# A nanobody against a Nudix hydrolase domain

A leucine on a loop marks this site on the Nudix hydrolase domain-containing protein of Candidatus Falkowbacteria. The starting nanobody gathered aliphatic and aromatic side chains around it. All structures and outcomes described here came from computational prediction, and real binding may differ.

Target sequence: MKENLTKVAFVYLQKDNKVLLLQEGGQLALGLWCVPGGHVDEGESFEQAAIRETVEESGYQVSLEKIIYQSLISNTEYKGGPRDTKEVELVIFKGVIIGGELKIDDQALDLKWFTKEEATKLPLRWGLLKNLILNN

Starting nanobody: QVQLVESGGGLVQAGGSLRLSCAASGFTGDIDLLAWYRQAPGKEREWVAAIPVRPDRIKYADSVKGRFTISRDNAKNTVYLQMNSLKPEDTAVYYCYVVDDEDYWGQGTQVTVSA

The predicted pose of the binder on its target:
């Protein structure tokens, strides 16, 4: 297995003109805000990972509407890959809540709905998130 | 201008205690997170304790749980790290870390724990 590329899948959730964000508790992104998501496991599609990680991190079951961001980025920009990761394939889906209830993951520092105005003023994990929030 | 001033480091024998302080000034917005990191010689910097806005979400690295306590005094904009039962492996430069709409680092304070 090549350790230079990591695949990750995230979900942008919007409800009542608010966006769901979590405050990261991990070593490389501590205190920064992001959408739910994480690693794509072996044998898992991006879609499967996005759904699984969103349930784990937010408590919500989701269906996926479309990809709203997809790119290769450096591990430095990603702020969370294994230390030997060189590049990260980042996919962000727009999702729809179909079940579950809001539940914060043990590793996160906070999980909260923000208006778009509030969200764009937060210390966001990735610079791309600001444009994503403004354009959706 | 934002300033972070750490104090309280020093030399202590194993089993001893130290209390670190970080006075934060110059912030115009709400502070979103306060944390302590440390960096031992030849190692990468790692967080050891974090205190976010939600008080039930204070977090500790496994290596310091039960020995270190993070706290804050909002009136003084100061974060503290009480370090008890210190071990030689706690030897490091300790850095204050503050997040509002950006992140900021203190200058560091040396903690040395002798066997």
């Amino acid at each position: 297995m090549k350790e230079n590329l990591t695949k990750v899948a995230f979900v942008y959730l919007q409800k009542d003109n608010k966006v769901l964000l979590l405050q990261e508790g991990g070593q490389l992104a501590l205190g920064l805000w992001c959408v739910p998501g994480g690693h794509v496991d072996e044998g898992e599609s991006f879609e499967q990972a996005a759904i699984r990680e969103t349930v784990e991190e937010s408590g919500y079951q989701v269906s996926l509407e479309k990809i709203i961001y997809q790119s290769l980025i450096s591990n430095t920009e990603y702020k969370g890959g294994p230390r030997d990761t060189k590049e990260v394939e980042l996919v962000i889906f727009k999702g729809v809540i179909i079940g579950g209830e809001l539940k914060i993951d043990d590793q996160a520092l906070d999980l909260k709905w923000f208006t778009k105005e509030e969200a764009t003023k937060l210390p966001l994990r990735w610079g791309l998130l600001k444009n994503l929030i403004l354009n959706n | 201008q934002v300033q972070l001033v750490e104090s309280g480091g020093g030399l202590v024998q194993a089993g001893g205690s130290l209390r670190l302080s970080c006075a934060a000034s110059g912030f115009t917005g709400d502070i979103d997170l306060l944390a302590w990191y440390r960096q031992a010689p030849g190692k990468e910097r790692e967080w050891v304790a974090a205190i976010p806005v939600r008080p039930d979400r204070i977090k500790y690295a496994d290596s310091v749980k039960g020995r270190f306590t993070i706290s804050r005094d909002n009136a003084k904009n100061t974060v503290y790290l009480q370090m008890n039962s210190l071990k030689p492996e706690d030897t490091a430069v300790y850095y204050c870390y503050v997040v509002d709409d950006e992140d900021y680092w203190g200058q560091g304070t040396q903690v040395t724990v002798s066997a």

Residues are numbered sequentially along each chain, not by an antibody scheme. The loop leucine, target L30, lay against binder L33 of CDR1 and the framework residues Y37 and W47. CDR2 met the target segment from I104 to D110, while V99 of CDR3 rested on target P123. All mutations below are in the binder.

## CDR1 beside the target's W33

The variant D32E/L33V/D101G was expected to be a weaker binder than the start. Binder D32 had hydrogen-bonded to target W33, L33 had lain against target L30 and G31, and D101 had grazed target K121 and P123. The variant could not be placed reliably on the target, and the loss could not be assigned to any one mutation.

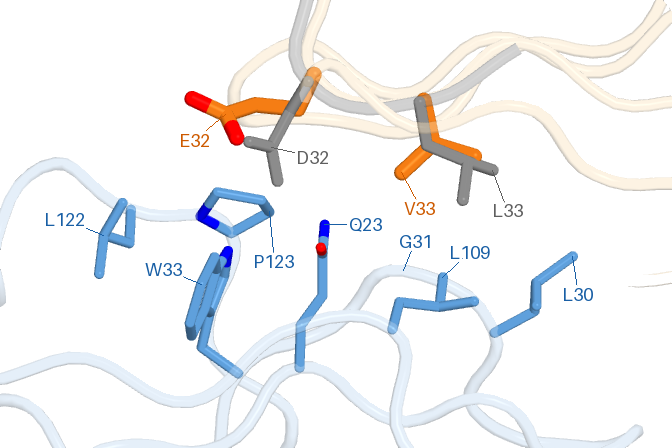
D32E and L33V, with old side chains in gray, new ones in orange, and target residues including L30, G31 and W33 in blue. The close-ups each come from a single predicted structure, whose polar contacts are dashed; the text goes by what most predictions agree on, which may be fewer bonds.

D32H alone was favored by the calculation and became the best design so far. Histidine kept the hydrogen bond to target W33, added a backbone hydrogen bond with target Q23, and settled against W33 and P123. Its ring probably offered a flat packing surface that a carboxylate lacks, while remaining a polar partner.

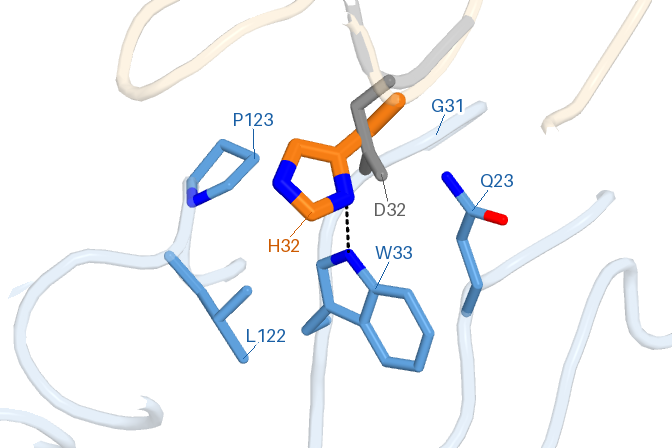
D32H beside target Q23, W33 and P123.

## Around the target's L109 and L30

P52V, made on the D32H design, was strongly disfavored. The CDR2 proline had rested on target L109, and with valine no dependable binding arrangement emerged. Both side chains are small and nonpolar, so that contact alone did not explain the result.

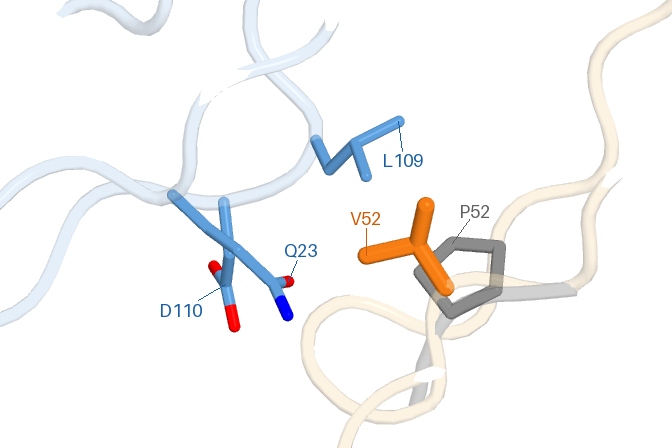
P52V laid onto the earlier pose, near target Q23, L109 and D110.

L33E/D100Q/D101L was expected to be a much weaker binder than the best design so far. Binder L33 had covered target L30 and G31, whereas D100 and D101 had only brushed the region around target P123. No trustworthy complex was predicted. The leucine had the most contact to lose, although this variant did not separate the mutations.

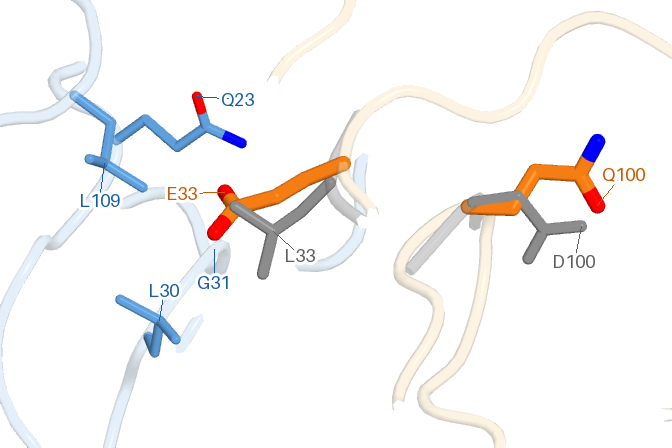
L33E and D100Q laid onto the earlier pose, with target L30, G31 and L109.

The calculation also strongly disfavored R57I. Binder R57 had lain along target I104 and L109 and hydrogen-bonded to the backbone of D105, D106 and A108. The variant's placement was uncertain. Isoleucine is short and uncharged, and probably suited this loop's backbone oxygens less well than a long, positive side chain.

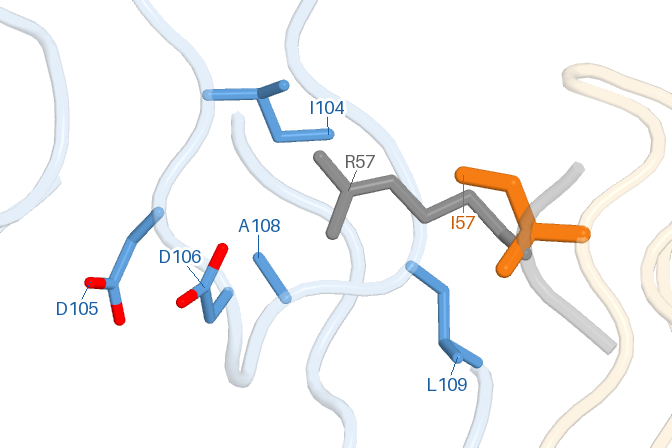
R57I laid onto the earlier pose, beside target I104, D105, D106, A108 and L109.

With K59Y, the nanobody was expected to be a far weaker binder. Lysine had hydrogen-bonded to the backbone of target D106 and leaned on L109, but the tyrosine variant found no convincing position. A flexible, positive side chain may fit beside this acidic loop better than a rigid ring.

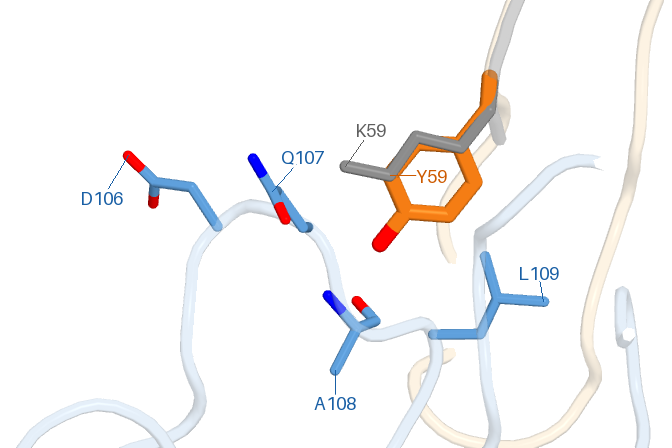
K59Y laid onto the earlier pose, beside target D106, Q107 and L109.

L33K was heavily disfavored. In place of leucine's snug contact with target L30 and G31, there was no reliable interface to inspect. A likely reason is the cost of stripping water from a charged group to put it against a nonpolar patch.

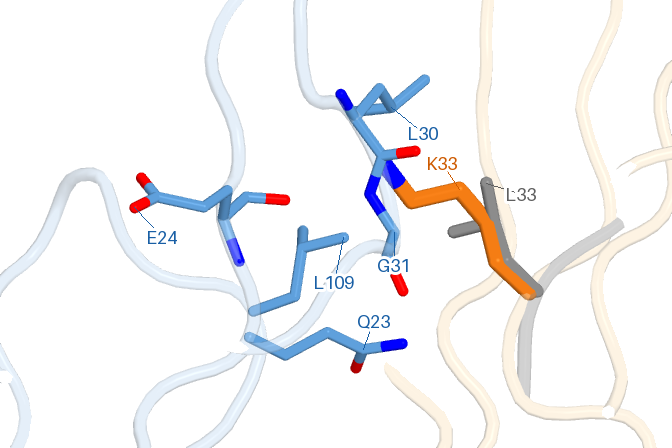
L33K laid onto the earlier pose, near target E24, L30 and G31.

R57S/Y97F/D101Y was expected to be a much weaker binder. It removed the arginine that had gripped the target's D105 loop, and altered binder Y97 and D101, which had made only glancing contacts near target L30 and P123, respectively. The predicted complex was unreliable. Losing arginine was a plausible cause, given R57I, but the other mutations may have contributed.

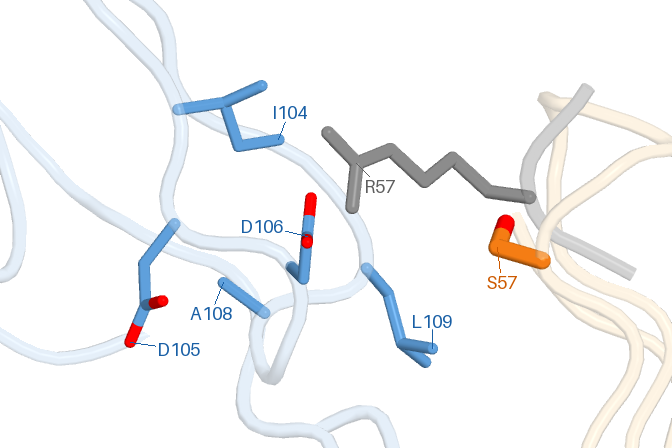
R57S beside target I104, D105, D106 and L109.

L33E on its own was strongly disfavored by the calculation. The leucine that had met target L30 and G31 was again missing, and no clear binding mode remained. This mutation could therefore have sufficed to spoil the earlier triple variant containing it. Since both charges fared badly, position 33 appeared to need a hydrophobic side chain.

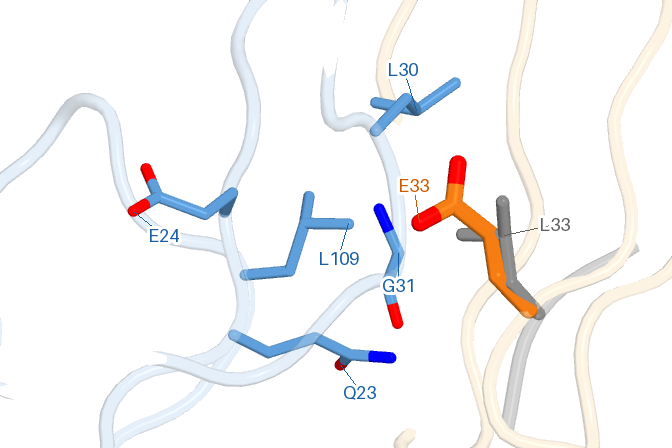
L33E laid onto the earlier pose, near target Q23, L30 and G31.

## CDR3 at the rim

D100A was expected to be a much stronger binder, and it joined D32H in the best design so far. Alanine, like aspartate before it, only skimmed target P123. The gains lay elsewhere: binder Y37 formed a hydrogen bond to the backbone of target Q27, and binder Y97 closed onto L30. The smaller, neutral residue may have let the nanobody seat differently, but its own contacts did not explain so large an effect.

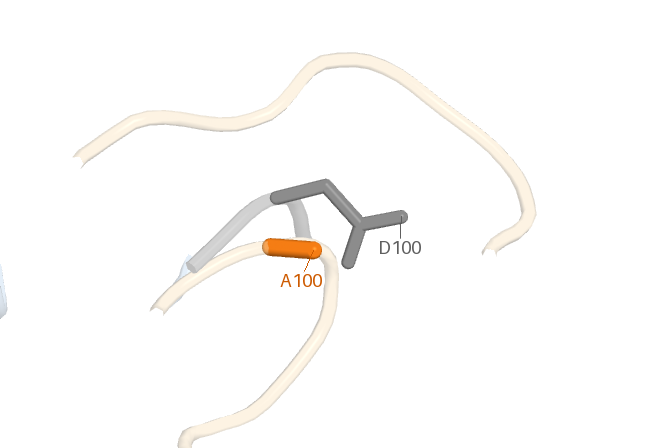
D100A, with no target residue close enough to be drawn.

## CDR2 along the target's L109 strand, and neighboring CDR3 contacts

P52V/R54S/R57K was neither favored nor disfavored relative to D32H/D100A, and was not carried forward. Valine kept the contact with target L109, serine gave up the salt bridge to target D110, and lysine merely grazed L109 without arginine's backbone bonds. Binder H32 lost its hydrogen bonds and L33 its contact with target G31. Meanwhile, binder D103 gained packing against target L32 and a salt bridge to target K79, perhaps in compensation. Valine at 52 was thus tolerated in this setting, and keeping a positive charge at 57 may have helped.

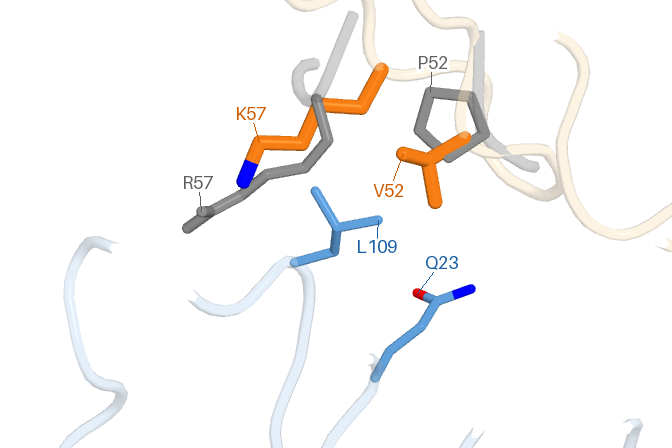
R57K and P52V near target Q23 and L109, with the old binder laid onto the new pose.

The calculation favored P52S/P55S/D103P, and all three mutations entered the best design so far. Binder S52 stayed against target L109 and added a hydrogen bond to Q23. The other two positions had previously lacked steady contacts. Now S55 hydrogen-bonded to the backbone of target L109 and lay against D110, while P103 met target L32. Binder R45 also gained a backbone hydrogen bond with target Q27, and binder R54 shifted its packing from target D110 to the like-charged K112. Small hydroxyl side chains plausibly suited the polar groups along this strand, though no mutation was tested alone.

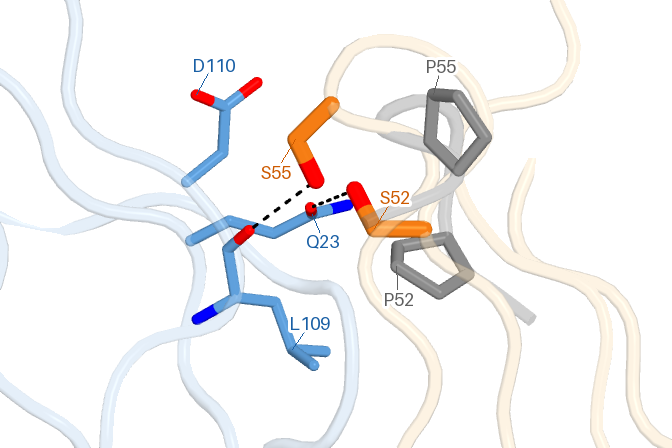
P52S and P55S beside target Q23, L109 and D110.

S55L/K59F/V99Y was expected to be a far weaker binder than that design. Binder S55 and K59 had hydrogen-bonded to the target backbone at L109 and Q107, respectively, which leucine and phenylalanine side chains cannot do. Binder V99 had fitted against target G31 and P123, where tyrosine may have been too bulky. Without a credible predicted complex, these explanations remained tentative and inseparable.

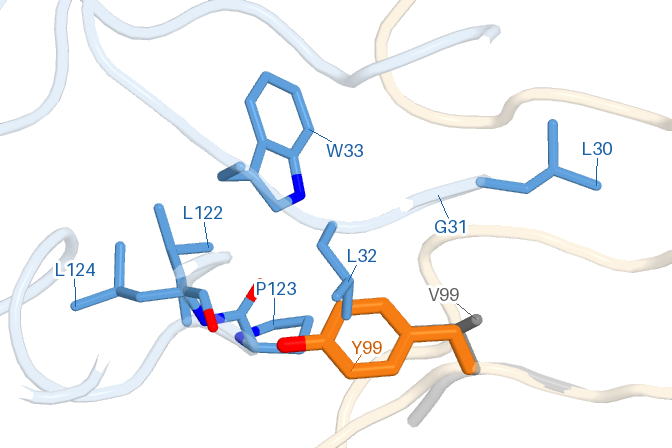
V99Y laid onto the earlier pose, among target G31, L32, W33 and P123.

R54K was disfavored by the calculation. Arginine had formed a salt bridge with target D110 and lain against K112, whereas lysine made only faint contact with D110. Binder R57 also lost its hydrogen bond to the backbone of target D105. Charge alone seemed insufficient here, perhaps because the bridge depended on arginine's reach and broad guanidinium group.

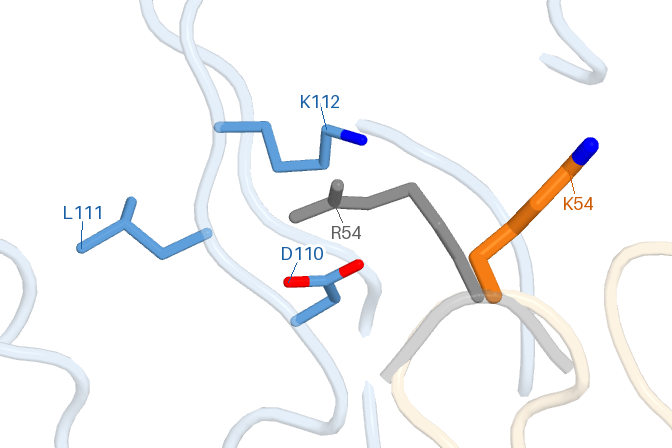
R54K beside target D110, L111 and K112.

A50G/R54I/Y97D was expected to be a much weaker binder. Glycine lost alanine's contact with target L30, and aspartate scarcely reached that leucine, where Y97 had provided both packing and a hydrogen bond to the backbone. Binder I54 traded the D110 salt bridge for contact with target W33 and F114, while still touching K112. Binder S52 and S55 gained hydrogen bonds to target D110, and W47 reached target L109. However, binder H32 and Y37 lost their hydrogen bonds to target W33 and Q27, and E44 lost its packing against target R83. Uncovering L30 was a plausible cause, but was not isolated.

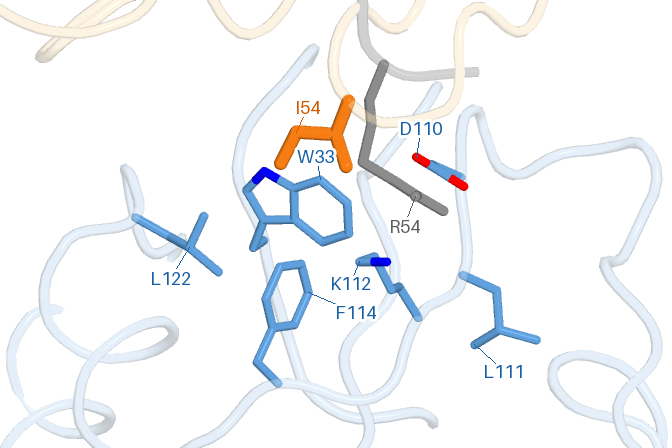
R54I among target W33, D110, K112 and F114.

## The whole interface

The best design overall carried D32H/P52S/P55S/D100A/D103P. It was expected to be a much stronger binder than the start, and its interface was predicted with confidence.

Final nanobody: QVQLVESGGGLVQAGGSLRLSCAASGFTGDIHLLAWYRQAPGKEREWVAAISVRSDRIKYADSVKGRFTISRDNAKNTVYLQMNSLKPEDTAVYYCYVVADEPYWGQGTQVTVSA

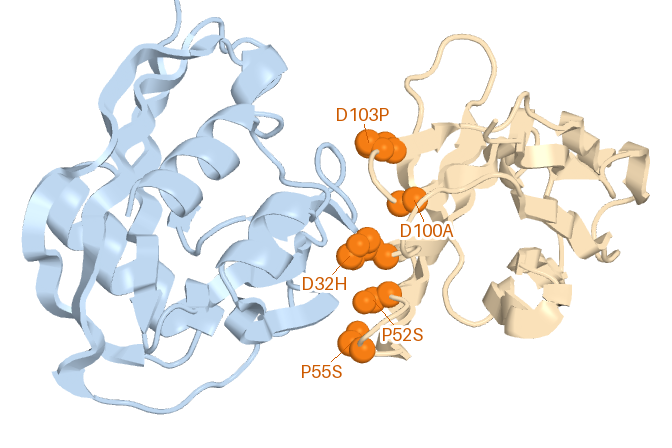
The final complex, with the target in pale blue, the binder in pale orange, and side chains that differ from the start as orange spheres.

The predictions favored an uncharged enclosure for target L30, built from binder L33, Y37, W47, A50 and Y97. Beside it, they preferred histidine at 32 to meet target Q23, W33 and P123, and alanine over aspartate at 100. Compact nonpolar residues at 99 and 103 completed this face, though neither position was tested alone.

Along the target's I104 to K112 segment, the predictions favored long, positive side chains at binder positions 57 and 59, and arginine over lysine at 54 opposite target D110. Serines at 52 and 55 were favored as part of a combined change. The clearest things to avoid were a charge of either sign at 33, a short hydrophobic residue at 57 and an aromatic ring at 59. Combined mutations also cautioned against bulk at 99 and against thinning the cover around target L30.